How to fit a small helical binder onto a greasy strand edged with arginines and a tryptophan

The chemical problem here is a mixed surface. The target, pyridoxamine 5'-phosphate oxidase from Streptomyces, offers an exposed strand rich in proline, valine and leucine, with arginines close by and a loop carrying a large tryptophan. A binder has to cover the greasy part without leaving the charged groups unanswered. The one discussed here is an 80-residue minibinder. Everything below, structures and outcomes alike, comes from computation: nobody has made these proteins or measured their binding.

Target sequence: MYPNDGFRELDRQECLRLLAKVPVGRIVHTRQALPAVLPLNFSLDGDGAVLLRTSAASELVRAIDGSVVAFEADEVDAVAHSGWSVVVTGSAAVVTDPVERERLTRTGPRSWVTSPEEVFVRIEPELVTGRALMGGRTLRGLDPSR

Starting binder sequence: MTDQEEYNERVGSAMLRPLASMIAEMLESGNVDAAYQSIREAFDDTPTEGFTPEQLREYRSLRARLDREYARYLARKRRR

Predicted starting complex, target first:
């Protein structure tokens, strides 16, 4: 049975597979009492946590450390009128454990903007939700039946 | 040339996509004024040091498009 409005809710494993395909998403957080959105490079940890690498002095780190945030990534094919969107919602925290910092230096996101003092921020995958957008009543990947 | 340079170029290219998408969706939002403010802040907060010269030109072009689209919206809003 096909949905009338043409979207399909994605399960967690589909969401994580799609997130792994793109190098950049956007963080949604509060800045000066207003919603703020910022594109950032990221990677996933093995448990689906979103990992960021950024300057320790950044306003972003101060705004999100200890807070619940949303991180969204998507891919849209405007020609096929299809795509997907995935949101990871959870607590953001600066990684302070030296063992974890060493692991992430080796396996985590690379630095895009060079800074003398970088930190890793982990967003826990407390809620992972996603949708596939249907182009003209079909989803990217066509039929929701398998 | 280097693995880091390849990563930087890939990320820079990928950064421009969500900025472009946000502009494309601005006029269809339920609140164009708020969308414009959010997108402008996203541009201002995007670090540009990792962009190639070509990517920096594209970034500037997108910023100009954002402002033009909003100005057109404001002109239409004033008339009706």
């Amino acid at each position: 049975m096909y949905p009338n409005d043409g979207f399909r809710e994605l399960d967690r494993q589909e969401c994580l597979r799609l997130l792994a395909k793109v190098p950049v998403g956007r963080i949604v957080h509060t800045r000066q009492a207003l919603p703020a959105v910022l594109p950032l490079n990221f990677s996933l940890d093995g448990d689906g946590a979103v990992l960021l690498r950024t300057s320790a002095a950044s306003e972003l780190v101060r705004a999100i450390d200890g807070s619940v945030v949303a991180f969204e990534a998507d891919e849209v094919d405007a020609v096929a009128h299809s795509g997907w969107s995935v949101v990871v919602t959870g607590s953001a925290a600066v990684v302070t454990d030296p063992v974890e910092r060493e692991r992430l230096t080796r396996t985590g996101p690379r630095s895009w903007v060079t800074s003398p003092e970088e930190v890793f921020v982990r967003i826990e995958p407390e809620l992972v939700t996603g949708r596939a957008l249907m182009g003209g009543r079909t989803l990217r990947g066509l039929d929701p039946s398998r | 040339m280097t693995d880091q340079e390849e990563y930087n170029e890939r990320v820079g290219s990928a950064m421009l996509r969500p900025l472009a998408s946000m502009i494309a969706e601005m006029l269809e939002s339920g609140n164009v004024d708020a969308a414009y403010q959010s997108i402008r802040e996203a541009f201002d907060d995007t670090p540009t040091e990792g962009f190639t010269p070509e990517q920096l030109r594209e970034y500037r072009s997108l910023r100009a498009r954002l402002d033009r689209e909003y100005a057109r919206y404001l002109a239409r809003k004033r008339r009706r």

On the target, the strand residues V37, L38, P39, L40 and N41 form the middle of the site, with R26 and R31 nearby and R110 to V113 in a loop. The binder lays helix 1 across this surface and adds the start of helix 2 and the loop after it. Each step below is compared with the running best, which is at first the starting design.

1. The changes are Q4L and R10K, both in the binder's helix 1. Q4 hydrogen-bonds to the backbone of target S111, and R10 rests against target P23. The pair is predicted to weaken binding, so the starting design stays. The model gives no reliable placement for the new side chains. A likely factor is that leucine cannot replace glutamine's polar contact, but the two changes are not separated.

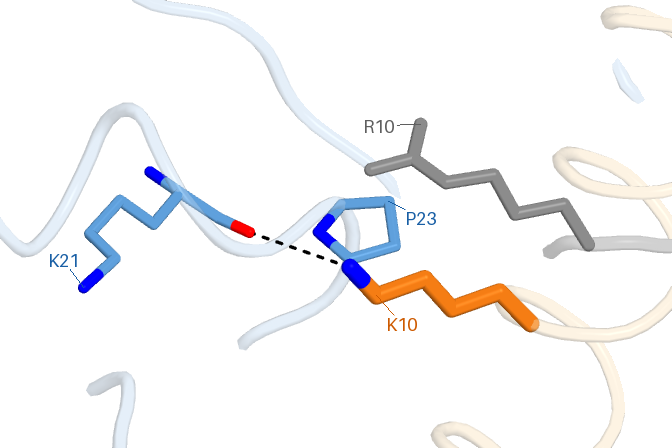
Close-up of R10K near target K21 and P23, with the old side chain gray, the new one orange and the target's residues blue. Dashes in these pictures mark polar contacts in a single prediction; the text goes by what most predictions agree on, which may be fewer bonds.

2. Next come N8F in helix 1 and D45H in helix 2. N8 touches target W112 and also hydrogen-bonds to it through its own backbone; D45 forms a salt bridge with target R31 and touches L38. The calculation disfavors this pair, and neither change is kept. The new contacts are again unreliable. Losing aspartate's negative charge beside an arginine is a plausible cost, though N8F may matter as much.

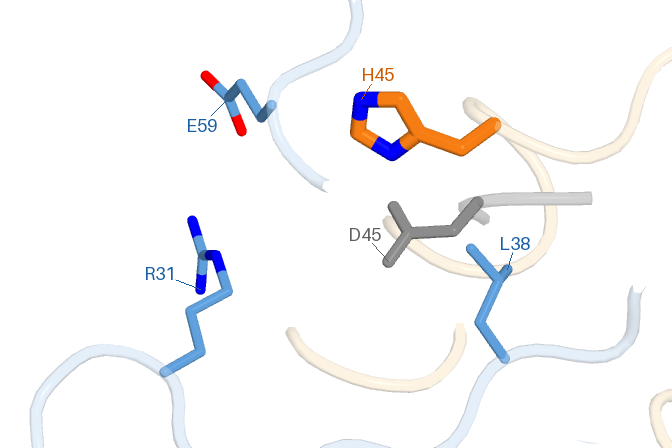
Close-up of D45H with target R31, L38 and E59.

3. This step tries N8T together with M22Y, both in helix 1. N8 has the W112 contacts just described, and M22 lies against target V37. Predicted binding is reduced, and the running best is still the starting design. With no dependable pose, the contacts don't explain the result. One possibility is that tyrosine's polar hydroxyl suits the greasy V37 area less well than methionine does.

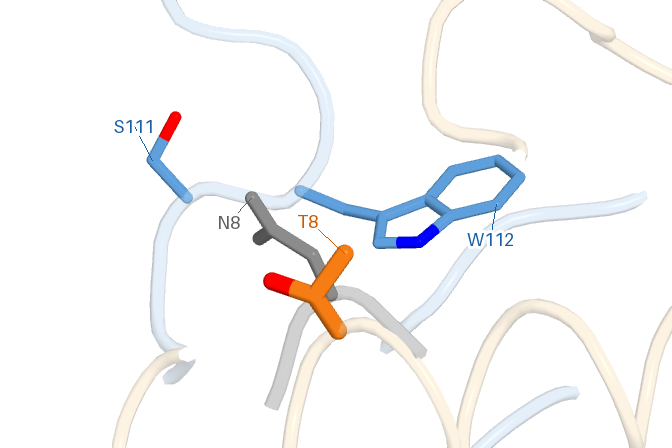
Close-up of N8T with target S111 and W112.

4. Three changes go in together: R10H in helix 1, and T46V and F51M in the loop after helix 2. R10 sits on target P23, T46 makes only marginal contact with L38, and F51 covers part of W112. The triple variant is less likely to bind, by the model, and is dropped. Its contacts can't be read with confidence. Swapping an aromatic ring for a flexible chain next to W112 may contribute, but nothing here isolates it.

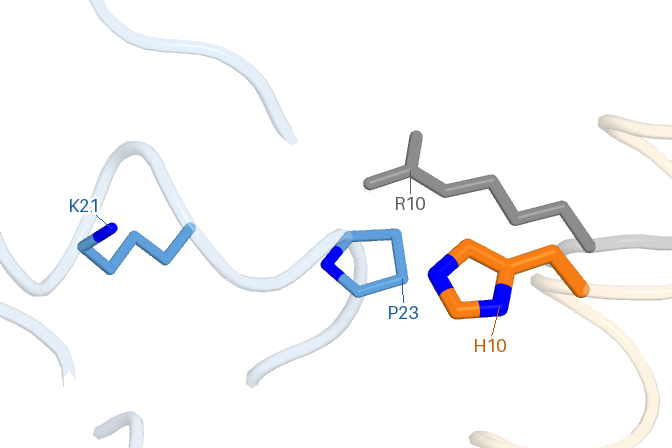
Close-up of R10H with target K21 and P23.

5. Here P18A and M22L change two helix 1 positions facing the strand. P18 touches target P39, and M22 touches V37. This pair is predicted to strengthen binding by a large margin, and it becomes the running best. A18 keeps the P39 contact, L22 reaches both V37 and P39, and the backbone of G50 gains a hydrogen bond to W112. Leucine's compact greasy side chain probably suits this patch, and alanine is generally easier on a helix than proline; the share of each is unknown.

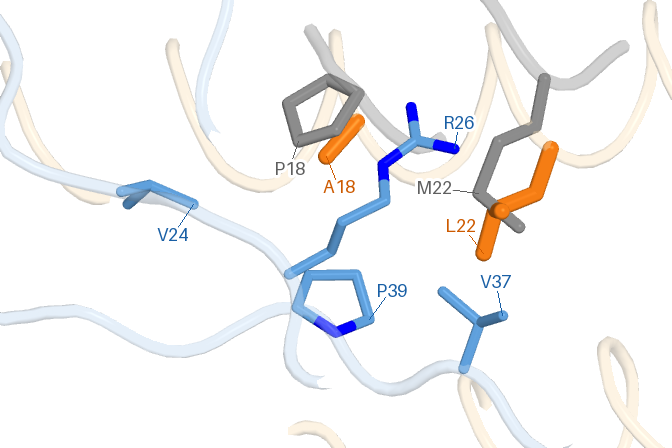
Close-up of P18A and M22L with target V24, R26, V37 and P39.

6. Y7F and L22I are both in helix 1. Y7 hydrogen-bonds to target N41 and lies against R110, while L22 covers V37 and P39. Predicted binding is impaired, and the step 5 design remains the running best. F7 still touches R110 and adds W112, but the N41 hydrogen bond is gone; I22 keeps P39 and loses V37. The missing hydroxyl on phenylalanine is a likely part of the cost, alongside the poorer cover at position 22.

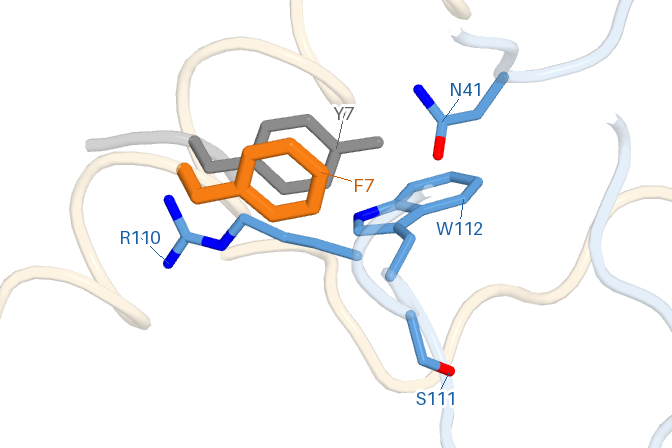
Close-up of Y7F with target N41, R110, S111 and W112.

7. M15D in helix 1 is paired with E49M in the loop. M15 sits in the greasy center, touching target V24, P39, L40 and W112; E49 touches V113. The calculation strongly disfavors the pair, which is not carried forward. No trustworthy pose comes out. The simplest inference is that a charged aspartate is a poor fit among such nonpolar neighbors, although E49M could add to the damage.

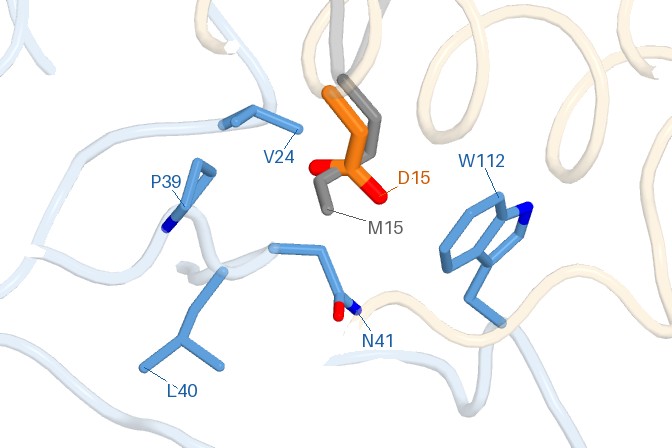
Close-up of M15D, laid onto the earlier design's pose, with target V24, P39, L40, N41 and W112.

8. The changes are S21T in helix 1, G30D in a loop and D45A in helix 2. S21 hydrogen-bonds to target R26, G30 has no lasting contact, and D45 holds its salt bridge with R31. By the model this version is less likely to bind, and the running best is unchanged. T21 has only a faint contact with R26, A45 only a faint one with L38, and G50's backbone hydrogen bond to W112 disappears. Losing polar partners for two arginines probably hurts.

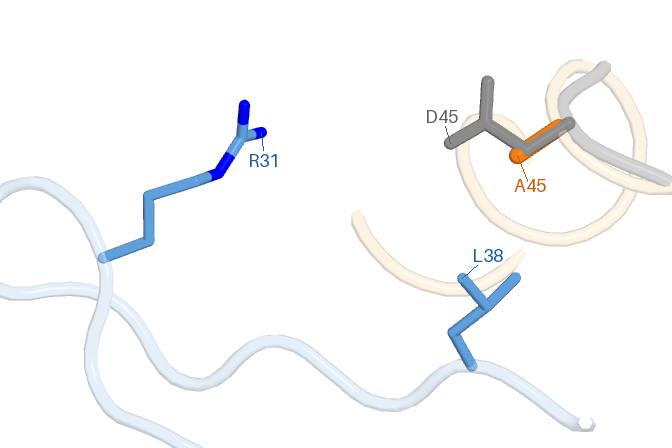
Close-up of D45A with target R31 and L38.

9. Three loop residues change at once: P47S, E49K and F51Y. P47 touches target W112 and V113, E49 touches V113, and F51 lies on W112. Predicted binding drops sharply, and all three are discarded. S47 and Y51 now only graze W112, while K49 still reaches V113. Farther off, D3 and N8 lose their backbone hydrogen bonds to R110 and W112, and M15 no longer touches W112. The smaller, more polar serine is one likely cause of the looser grip on the tryptophan.

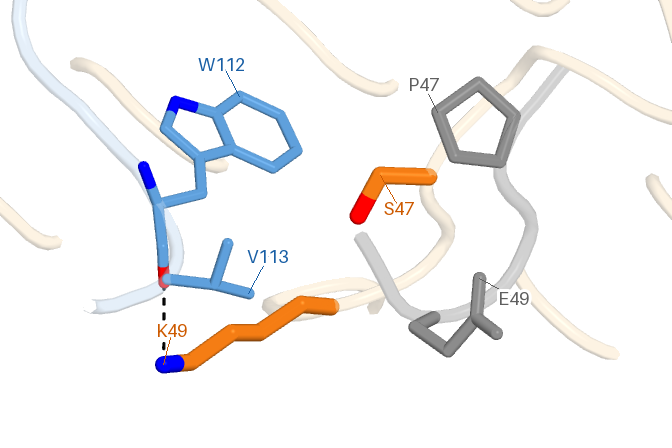
Close-up of P47S and E49K with target W112 and V113.

10. Y7F returns, now with E25K, also in helix 1. Y7 has its hydrogen bond to target N41, and E25 makes a salt bridge with R26. The combination is predicted to weaken binding greatly, so the step 5 design stands. F7 touches R110 and W112 without the N41 bond, K25 has no stable partner, and E41 picks up a contact with R31. Putting a positive charge where a negative one met an arginine is the likeliest added problem.

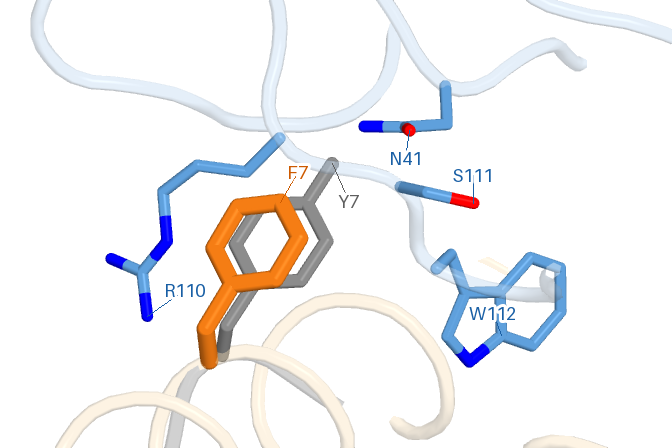
Close-up of Y7F with target N41, R110, S111 and W112.

11. D3W at the start of helix 1 is combined with G50V in the loop. Both original residues use their backbones to hydrogen-bond to the target, D3 to R110 and G50 to W112. Predicted binding is reduced, and neither change survives. W3 lies on R110 and V50 on W112, but both backbone bonds are lost, as is D45's salt bridge with R31. Extra side-chain contact seems not to repay those polar losses.

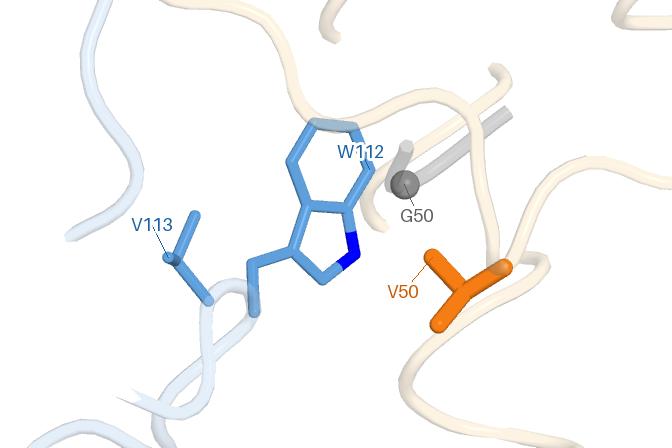
Close-up of G50V with target W112 and V113.

12. T46N and G50W are neighbors in the same loop. T46 touches target W112, and G50 bonds to W112 through its backbone. The calculation disfavors the pair, leaving the running best as it was. W50 covers W112 and its side chain hydrogen-bonds to that residue's backbone, while N46 only brushes P39. Q4 gains contacts with R110, but D3 and N8 lose backbone hydrogen bonds, and A14 leaves P23. The bulky tryptophan may force this rearrangement.

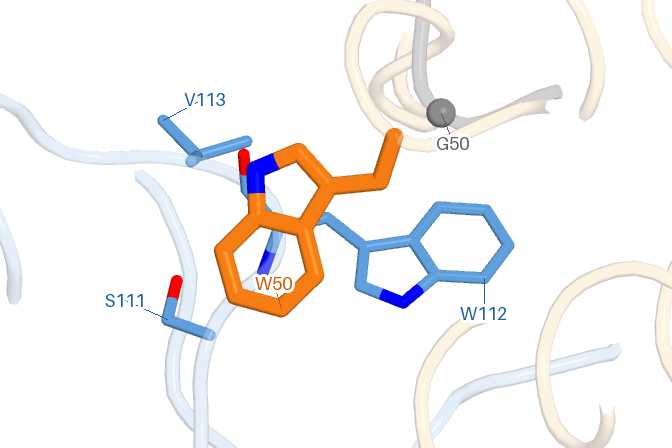
Close-up of G50W with target S111, W112 and V113.

13. A14G and S21R both alter helix 1. A14 touches target P23 and V24, and S21 hydrogen-bonds to R26. Predicted binding is improved, and this becomes the running best. R21 forms a salt bridge with D74 despite sitting near the like-charged R26; G14 keeps only a slight contact with V24, and D45 loses its salt bridge with R31. The new pairing with D74 is the probable benefit, though A14G is not tested apart from it.

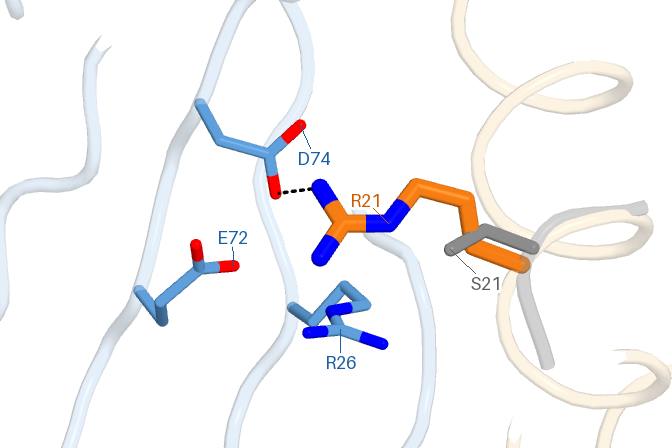
Close-up of S21R with target R26, E72 and D74.

14. E28V in helix 1 and D67N in helix 3 both replace charged residues that have no steady contact with the target. Predicted binding is essentially unchanged, and the pair is not adopted. The new residues don't reach the target either, which fits the flat result.

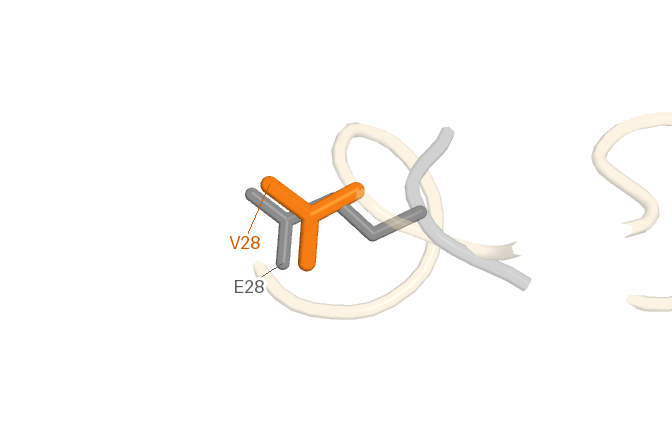
Close-up of E28V, with no target residue close enough to be drawn.

15. R40A and D45F in helix 2 join T46I in the loop. R40 has no steady contact, D45 now only skims target L38, and T46 touches W112. The model sees no real difference, so the running best is kept. F45 covers L38 and L40, and I46 stays on W112. The added greasy contact brings no visible gain, and the contacts don't say why.

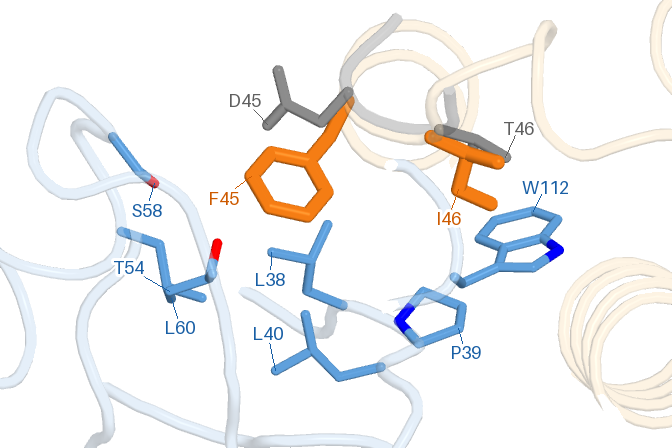
Close-up of D45F and T46I with target L38, P39, L40, T54, S58, L60 and W112.

16. A24E in helix 1, A34G in helix 2 and G50L in the loop are tried together. The two alanines have no steady target contact; G50 has its backbone hydrogen bond to target W112. This variant is predicted to impair binding and goes no further. L50 covers W112 but the backbone bond is lost. So are N8's backbone bond to W112, Q4's bond to the S111 backbone and T46's contact with W112, while M15 gains N41. A larger residue at 50 again coincides with a disturbed loop contact.

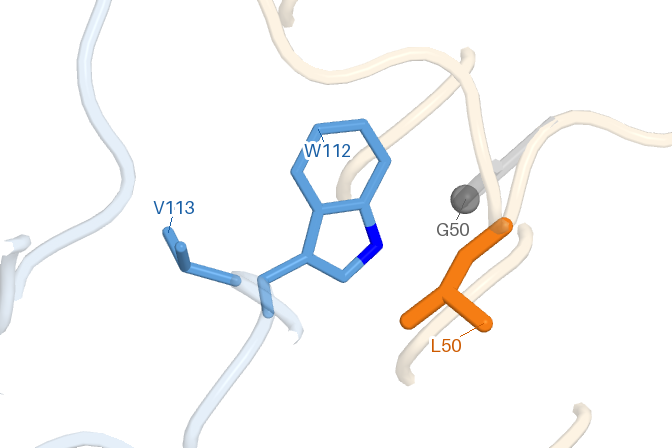
Close-up of G50L with target W112 and V113.

17. S13A and E28V sit in helix 1, and T46I in the loop. S13 and E28 have no steady contact, while T46 touches target W112. The calculation favors this set, and it becomes the running best. I46 touches both P39 and W112; positions 13 and 28 still reach nothing. Isoleucine's larger greasy surface may help, but T46I made no difference in step 15's company, so the credit stays shared.

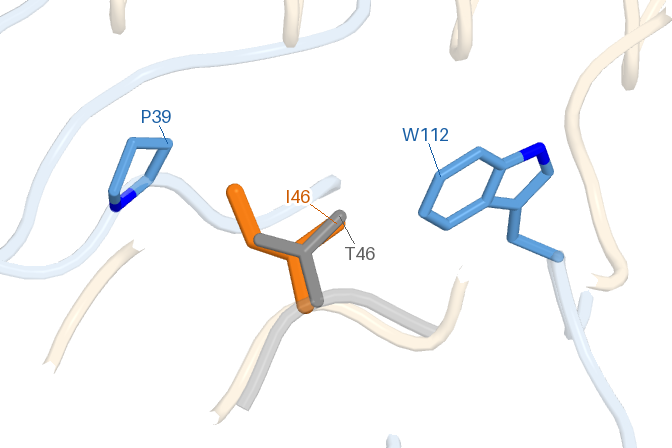
Close-up of T46I with target P39 and W112.

18. The changes are M15I in helix 1, S38N in helix 2 and P47V in the loop. M15 spans target V24, P39, L40 and W112, S38 hydrogen-bonds to the backbone of V37, and P47 touches W112 and V113. Predicted binding falls heavily, and the step 17 design stays in place. I15 keeps only V24 and W112, N38 bonds to the P35 backbone instead, and V47 gains a backbone hydrogen bond to W112 but I46 loses P39 and W112. Isoleucine's shorter reach is a likely contributor.

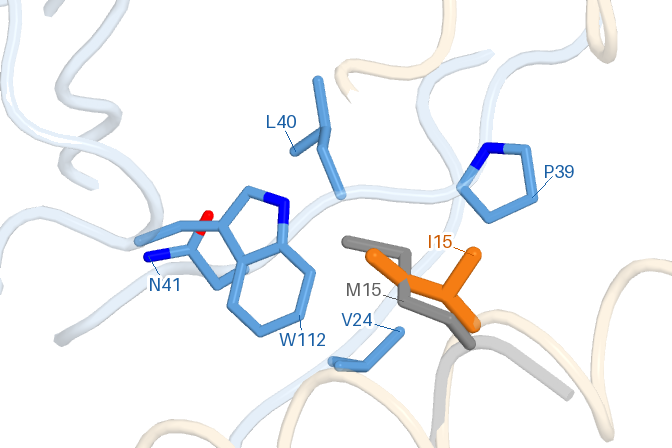
Close-up of M15I with target V24, P39, L40, N41 and W112.

19. L22I and E25F are both in helix 1. L22 touches target R26, V37 and P39, and E25 has its salt bridge with R26. The pair is less likely to bind, by the model, and is rejected. I22 keeps all three contacts, but F25 has no steady one. L19 gains P39 and D45 regains R31, while S38 loses its bond to the V37 backbone. Removing the negative charge that faces R26 is the more readable cause.

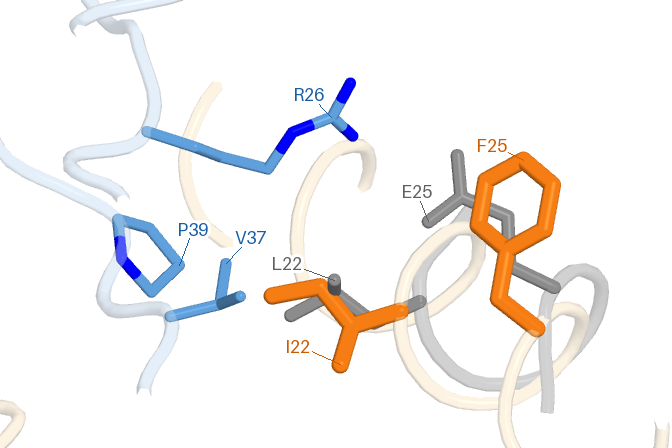
Close-up of L22I and E25F with target R26, V37 and P39.

The overall best is therefore the step 17 design, predicted to bind far better than the starting one. It carries S13A, A14G, P18A, S21R, M22L, E28V and T46I.

Final binder sequence: MTDQEEYNERVGAGMLRALARLIAEMLVSGNVDAAYQSIREAFDDIPTEGFTPEQLREYRSLRARLDREYARYLARKRRR

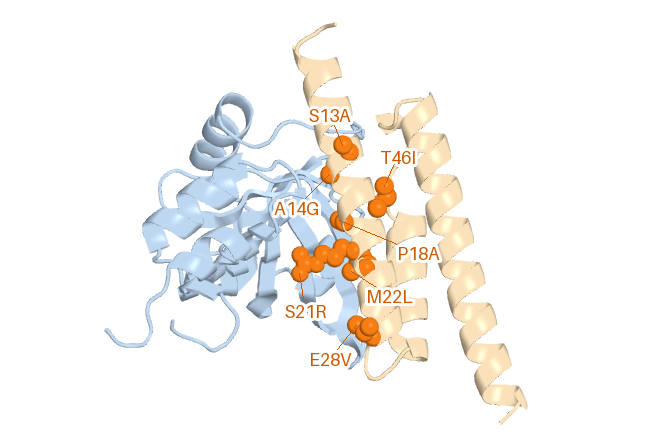
The whole final complex, with the target pale blue, the binder pale orange and the side chains that differ from the start shown as orange spheres.

What does this target want from a binder? The predictions favor a greasy helix face over V24, V37, P39 and L40. Binder position 15 wants a long nonpolar side chain: methionine stays, and both aspartate and isoleucine appear in sharply worse variants. Position 22 favors leucine, with tyrosine and isoleucine both in losing sets, and alanine at 18 goes with the largest gain.

Around that core, charges need partners. Glutamate at 25 suits target R26, and arginine at 21 can pair with D74. The D45 salt bridge with R31 looks useful early on but is dispensable later, since the design improves without it. In the final model E41 pairs with R31. Tyrosine at 7 is worth keeping for its hydrogen bond to N41.

The W112 loop favors proline at 47, phenylalanine at 51 and glycine at 50, whose backbone bonds to W112; valine, tryptophan and leucine at 50 all come with losses. Isoleucine at 46 is acceptable and perhaps helpful. The variants to avoid put charge into the greasy center, positive charge opposite R26, or bulk at position 50. Most changes were tested in company, so these are preferences drawn from predictions, not isolated effects.